# A two-helix minibinder against a tick protein

The starting design is a 63-residue minibinder that lays two helices against a putative negative regulator of the NF-kappaB transcription factor from Ixodes.

Target sequence: MSRSCCNALVEKLLDAGSPVDQPNKYGLTALSYAILSKADASVVYSLVSRGADPDVRVEWLRKTLLQLAVLGGDVERVCTLIRYGASPSTGNSEGESALSLALQSNRPLALWMLRAVAEVGAARRMVRNASRADSPEGVTAELFAEASSTPTLKRICRAAFRRRLGWRADAVASALPLPSKIREFLLLRGDV

Starting binder: MTEEKKRKRKWLRLDIIAFKNFLIPLVEKNKKQSDPKMKKELEKAIKKTMEPLIEALKELEEL

Modelled complex:
């Protein structure tokens, strides 16, 4: 599947000779194909490094790729999209976001997203309100705790680093002579 | 069959694969979903994904 999807995406780009984000008649871009077909992160990296927008919307569902990956339960593509700059808090006209969908379907993933991006403001308030409980346990308690406080300094710094570098952040963090734990933290691995 | 037609068939098959790969997990999640709001959202996404899938399958048959 992944090798076949990679070849198809490359052929689509070569064949069209068009902008990397050119949608077909169904509203699918090369990045859309990669995400919906569960392509390896290397294919997604290749597309975003050529300028593909990780926040592209699929018009027939009126959802971003990140929202579609959450709805489909594809944790690996969610993480890949966020690593390459997708926004979990961008709402549609109905107020729906990838973060709000994750809160309903996969709360560990919602916690990961909240920490990875260090969201503030309305997104954080929404998480706090949705995770409020009388006797919270497990991940719901962690969500409420995270959303009820300011993001830690290290998470704010990581978010700034990743926002400035976009898709290059992973390559830069991997190439720097960093202690292993700091590199993993910047790469959104291990303790997020 | 022309080179253009061969290329169109190839892209249609990729579209079909993408729709199927997205649709299958939605159906499986909907079977397990008890929250009415989330179940309604999944059913909407399933219906909206089925429409272009069926259209693509019909187009492929005609090529």
């Amino acid at each position: 599947m992944s090798r076949s999807c990679c070849n198809a995406l490359v052929e689509k780009l070569l064949d069209a000779g068009s902008p990397v984000d050119q949608p077909n008649k169904y509203g699918l871009t090369a990045l859309s194909y990669a995400i919906l077909s569960k392509a390896d992160a290397s294919v997604v990296y290749s597309l975003v490094s050529r300028g593909a927008d990780p926040d592209v919307r699929v018009e027939w569902l009126r959802k971003t790729l990140l929202q579609l990956a959450v709805l489909g339960g594809d944790v690996e593509r969610v993480c890949t999209l966020i690593r390459y700059g997708a926004s979990p808090s961008t709402g549609n006209s109905e107020g729906e976001s990838a973060l709000s969908l994750a809160l309903q379907s996969n709360r560990p993933l919602a916690l990961w997203m909240l920490r990875a991006v260090a969201e503030v403001g309305a997104a954080r308030r929404m998480v706090r309100n949705a995770s409020r409980a009388d006797s919270p346990e497990g991940v719901t308690a962690e969500l409420f705790a995270e959303a009820s406080s300011t993001p830690t300094l290290k998470r704010i710094c990581r978010a700034a680093f990743r926002r400035r570098l976009g898709w290059r952040a992973d390559a830069v963090a991997s190439a720097l002579p960093l202690p292993s734990k700091i590199r993993e933290f910047l790469l959104l691995r291990g303790d997020v | 069959m022309t080179e253009e037609k061969k290329r169109k068939r190839k892209w249609l098959r990729l579209d079909i694969i993408a729709f199927k790969n997205f649709l299958i997990p939605l159906v499986e999640k909907n079977k397990k979903q008890s929250d009415p709001k989330m179940k309604k959202e999944l059913e909407k996404a399933i219906k909206k994904t089925m429409e272009p899938l069926i259209e693509a399958l019909k187009e492929l048959e005609e090529l």

Binder helix 1 runs past the target's Tyr26, Tyr33 and a nonpolar patch formed by Leu36, Leu61 and Leu68. Helix 2 reaches from the target's Gln104 past Trp60 to Lys25. All structures and binding effects here come from computation, not measurement. Each candidate carries substitutions in the binder and is compared with the reference, the best design so far.

## Contacts along both helices

The first candidate is Leu12Asp, at a helix 1 leucine that only grazes the target's Tyr26. It ranks far lower than the starting design, and the model cannot place it confidently. So light a contact hardly explains the loss, though aspartate may weaken the helix.

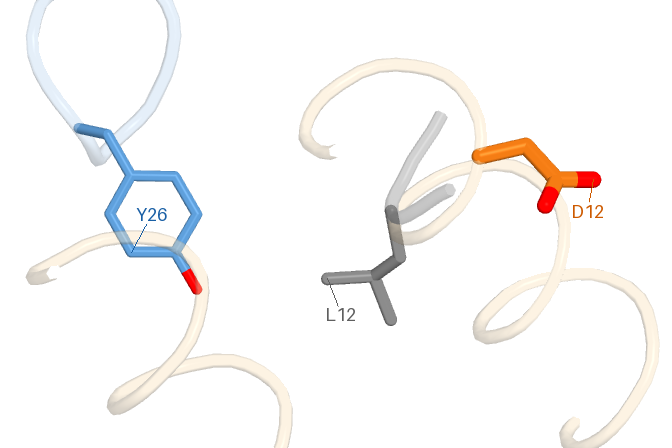
Leu12Asp overlaid on the reference pose near target Tyr26, with the old side chain gray, the new one orange and target residues blue. Each close-up shows one of several predicted models, with close polar atoms joined by dashes; some don't hold up in repeat predictions, and the text doesn't count them.

Glu41Phe replaces a helix 2 glutamate that forms a salt bridge with the target's Lys63, close to the like-charged Glu96. The substitution is predicted to impair binding severely, leaving no reliable pose. Losing the bridge probably outweighs any relief from repulsion.

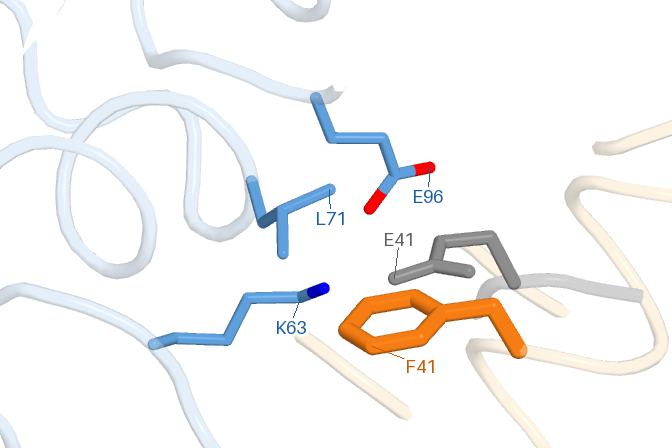
Glu41Phe with target Lys63, Leu71 and Glu96.

In Leu14Lys/Ala45Gly, the original leucine rests on the target's Tyr33, and the alanine brushes its Leu61 and Leu71. This candidate is much less likely to bind, by the model, and its placement is uncertain. Either a charge at a packing position or a helix-loosening glycine could be responsible.

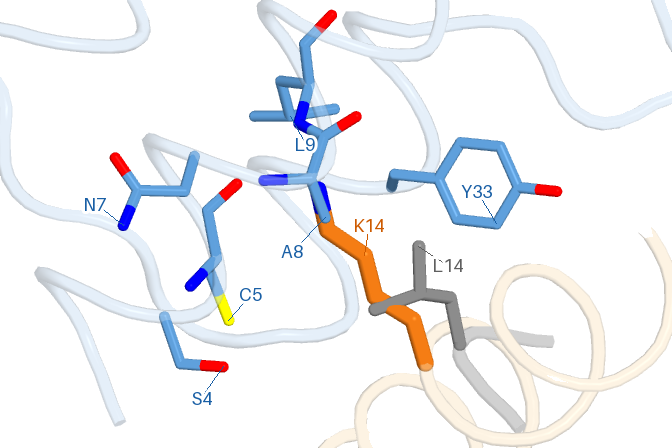
Leu14Lys overlaid on the reference pose, with target residues including Cys5, Leu9 and Tyr33.

Glu41Asp shortens the acid that pairs with the target's Lys63. It is expected to hurt, though less than phenylalanine, and yields no dependable pose. Reach seems to matter as well as charge.

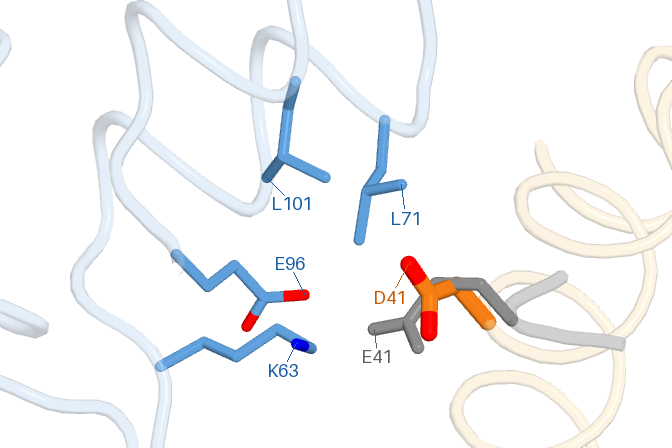
Glu41Asp with target Lys63, Leu71, Glu96 and Leu101.

Phe19Tyr adds a hydroxyl to a ring nestled among the target's Tyr26, Leu28 and Trp60. By the score, it is far inferior. No trustworthy pose emerges, but the pocket may lack room or a hydrogen-bond partner for the hydroxyl.

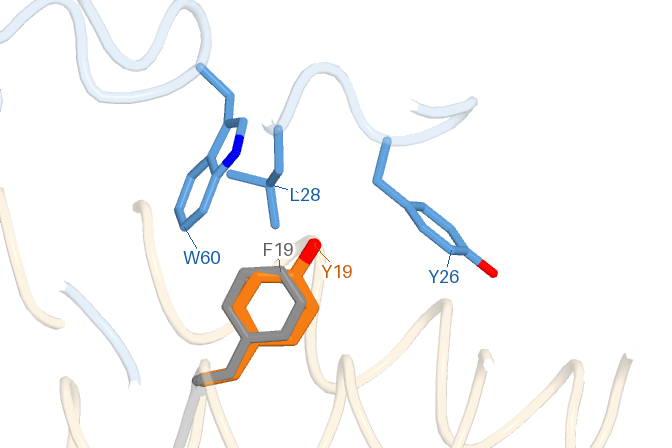
Phe19Tyr with target Tyr26, Leu28 and Trp60.

Leu26Val/Glu41Phe alters a leucine lying against the target's Leu71 and the glutamate bridging to its Lys63. The pair ranks lower, with no settled placement. The drop is smaller than for Glu41Phe alone, but without a pose there is no clear reason why.

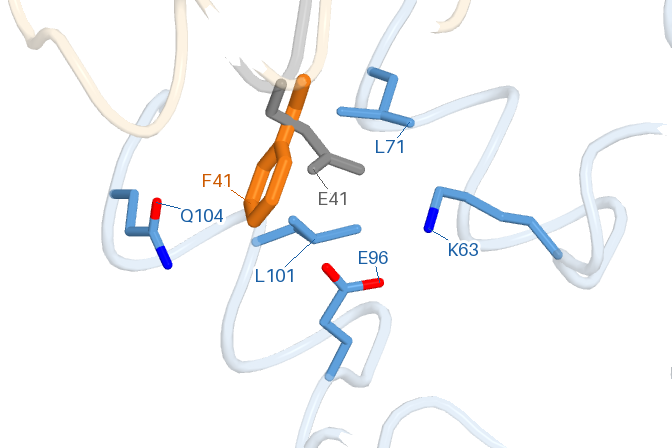
Glu41Phe in the double substitution, with target Lys63, Leu71, Glu96, Leu101 and Gln104.

Phe22Met/Glu41Asp changes the ring covering the target's Leu36, Leu61 and Leu68, along with the partner of its Lys63. Binding is predicted to be impaired, and the pose is again doubtful. Glu41Asp alone does similar harm, so little can be said about the methionine. The starting design remains the reference.

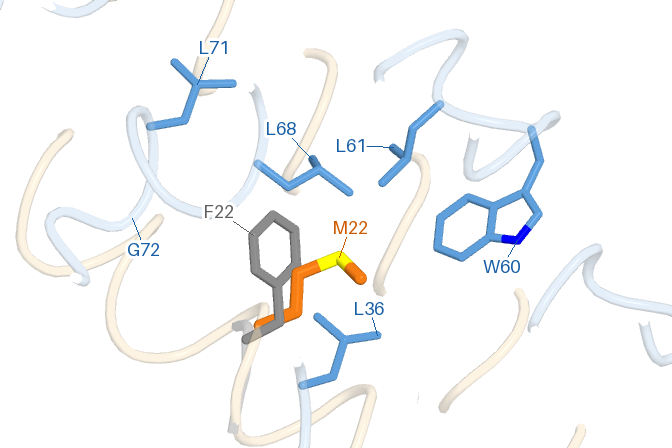
Phe22Met with target Leu36, Trp60, Leu61, Leu68, Leu71 and Gly72.

## Around the target's Tyr26, Trp60 and Leu71

Pro52Arg replaces a helix 2 proline that touches the target's Tyr26. This candidate ranks higher and becomes the reference. Arg52 lies against the target's Trp60, as binder Lys48 now does too, and binder Leu12 settles onto target Tyr26. Arginine suits an aromatic face, and removing proline may also steady the helix.

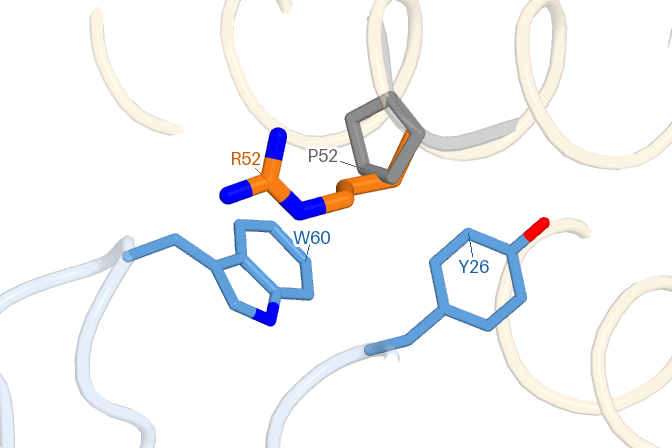
Pro52Arg with target Tyr26 and Trp60.

Lys29Asn shortens a side chain that, in the new reference, hydrogen-bonds to the target backbone at Val70 and Leu71. The rank is essentially unchanged, so the lysine stays. Asn29 bonds to the backbone of target Leu71 and Gly72 instead, suggesting that a neutral donor serves about as well.

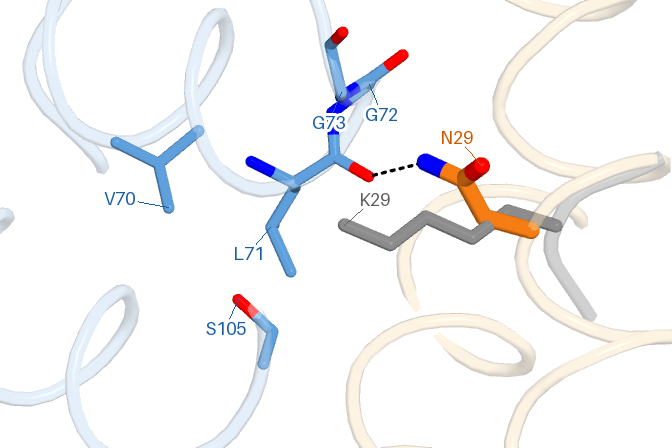
Lys29Asn with target Val70, Leu71, Gly72, Gly73 and Ser105.

Leu12Met changes the leucine now resting on the target's Tyr26. It is expected neither to help nor to hurt, and is not kept. Methionine only skims the ring. Taken with the aspartate result, this suggests that a nonpolar, helix-friendly residue matters more here than close contact.

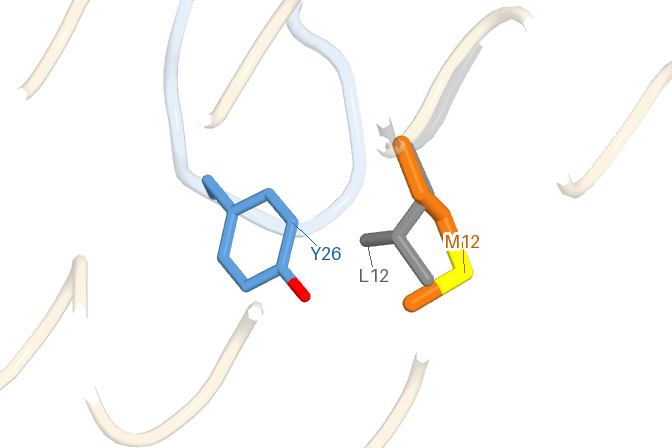
Leu12Met with target Tyr26.

Phe19Ala/Glu55Gln removes the ring between the target's Tyr26, Leu28 and Trp60, and neutralizes a glutamate touching that same tyrosine. The model finds this candidate far less likely to bind and gives no firm pose. An emptied pocket is a plausible cause, although Glu55Gln may contribute.

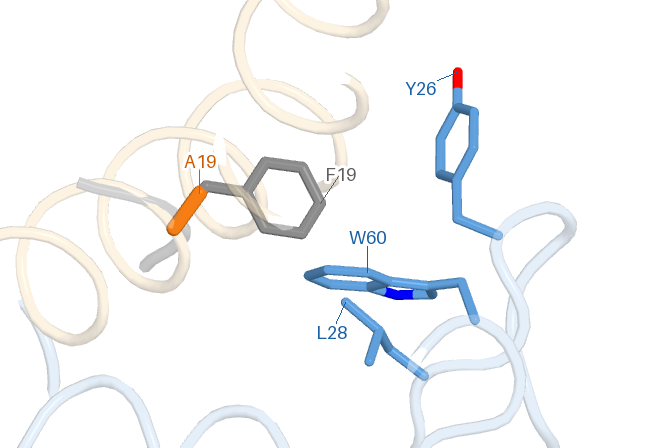
Phe19Ala with target Tyr26, Leu28 and Trp60.

In Phe22Leu/Lys48Tyr, the phenylalanine covers the target's Leu36, Leu61 and Leu68, while the lysine lies along its Trp60 and Leu61. The candidate is inferior by the score. Tyr48 keeps both partners, but Leu22 no longer reaches target Leu61, and binder Lys29 loses its hydrogen bonds to the target backbone. New contacts with target Tyr33 and Leu36 apparently do not compensate. Leucine may underfill the patch, but neither substitution is tested alone.

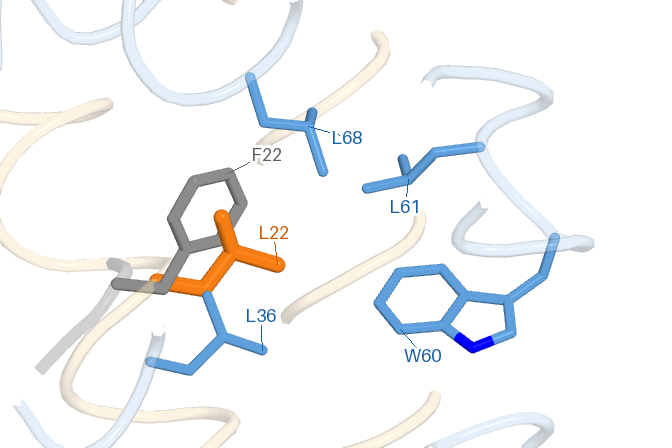
Phe22Leu with target Leu36, Trp60, Leu61 and Leu68.

## Helix 1 and the target's N-terminal region

Trp11Tyr shrinks a ring that, in the reference, sits against the target's Leu9 and Leu13. The two designs rank about level, and tryptophan is retained. Tyr11 makes only a glancing contact with target Lys12, so the lost packing appears to contribute little.

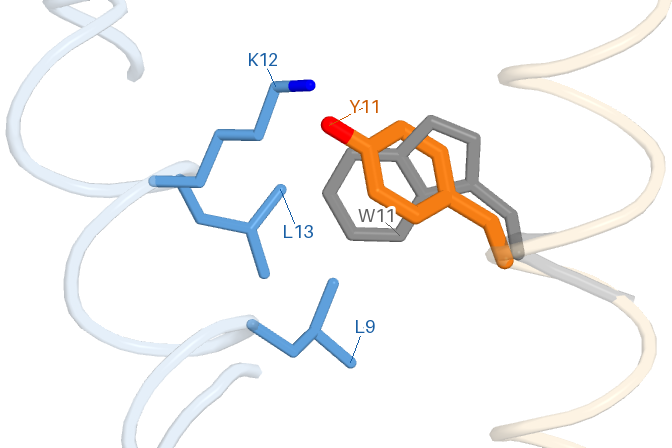
Trp11Tyr with target Leu9, Lys12 and Leu13.

Ala18Met lengthens a small side chain touching the target's Tyr33. It is predicted to improve binding and joins Arg52 in the reference. Met18 contacts the target's Leu28, Tyr33, Leu36 and Ser37, probably filling space that alanine leaves empty. Binder Asp15 gains a hydrogen bond to target Tyr26, and the backbone at binder positions 14 and 15 bonds to target Tyr33, while Leu12 and Leu14 of the binder give up their packing on those tyrosines.

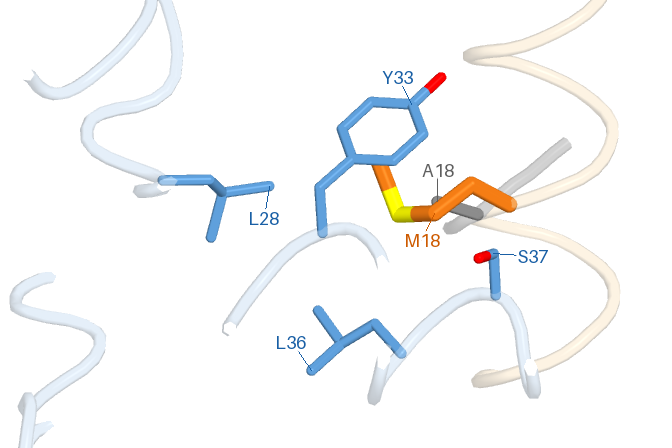
Ala18Met with target Leu28, Tyr33, Leu36 and Ser37.

Leu14Ala trims a residue that now touches the target's Lys12 and bonds through its backbone to target Tyr33. By the score it is about equal, and it is not adopted. Binder Asn21 loses contact with target Ser37, but the backbone bond at position 14 survives, which may explain why the large side chain is dispensable.

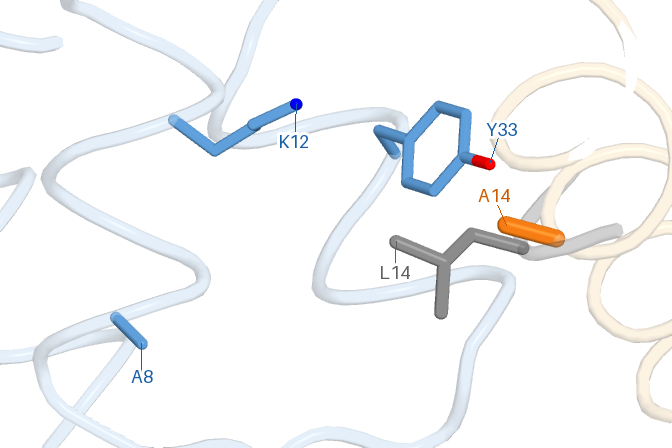
Leu14Ala with target Ala8, Lys12 and Tyr33.

## The edge around the target's Gly72

Lys29Gln/Met38Ile changes the lysine bonded to the target backbone at Val70 and Leu71, and a methionine resting on the target's Leu101 and Gln104. This candidate is more likely to bind, by the model, and both substitutions enter the reference. Gln29 lies over the target's Gly72 and Gly73, and Ile38 meets its Gln104 and Ser105. Binder Gln33 and Glu41 also gain contacts with target Ser105 and Leu71, respectively. This edge may fit more snugly, though neither substitution can be credited separately.

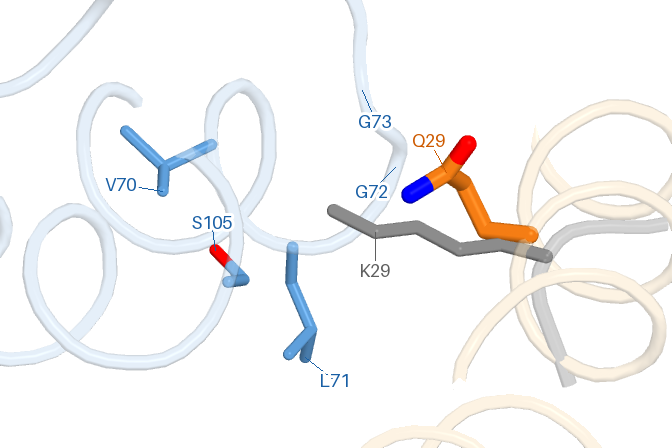
Lys29Gln with target Val70, Leu71, Gly72, Gly73 and Ser105.

Pro25Ser replaces a helix 1 proline in faint contact with the target's Lys38 and Gly72. Predicted binding is much the same, so the reference stands. Ser25 hydrogen-bonds to target Lys38 and touches Gly72, but binder Asn21 loses its bond to the backbone of target Ser37, perhaps cancelling the gain.

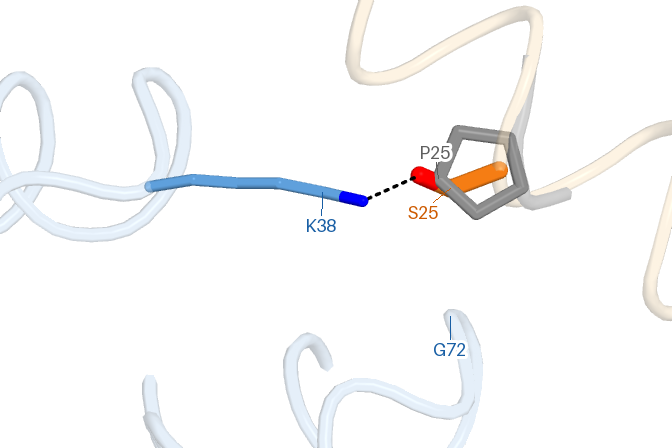
Pro25Ser with target Lys38 and Gly72.

## What the target asks of a binder

The best design carries Ala18Met/Lys29Gln/Met38Ile/Pro52Arg. It ranks far higher than the starting design, and its interface is predicted with confidence.

Final binder: MTEEKKRKRKWLRLDIIMFKNFLIPLVEQNKKQSDPKIKKELEKAIKKTMERLIEALKELEEL

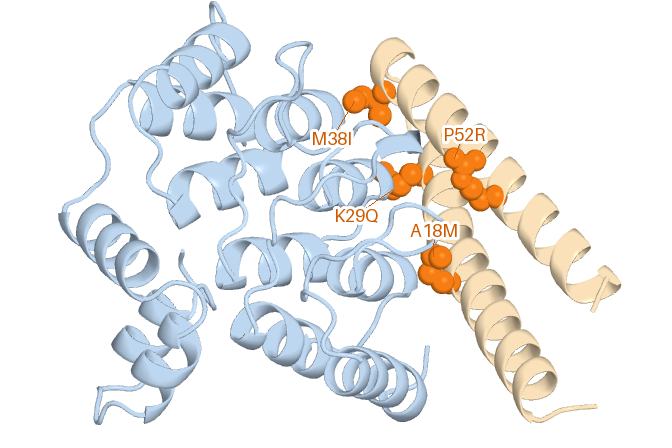
The final complex, with the target pale blue, the binder pale orange and the substituted side chains as orange spheres.

The predictions favor a nonpolar core on binder helix 1: methionine at 18 reaching the target's Leu28, Tyr33 and Leu36, phenylalanine at 19 between its Tyr26 and Trp60, and, less certainly, phenylalanine at 22 over its leucine patch. On helix 2 they favor a full-length glutamate at 41 for the target's Lys63 and arginine at 52 against its Trp60. Binder Gln29 and Ile38 are favored as a pair, near the target's Gly72 and Gln104.

Binder positions 11, 12, 14 and 25 tolerate tyrosine, methionine, alanine and serine, respectively, without predicted gain. The predictions argue against aspartate at 12, a hydroxyl on the ring at 19, and a shorter acid or an aromatic ring at 41. Leu14Lys/Ala45Gly, Phe19Ala/Glu55Gln and Phe22Leu/Lys48Tyr are also disfavored as combinations.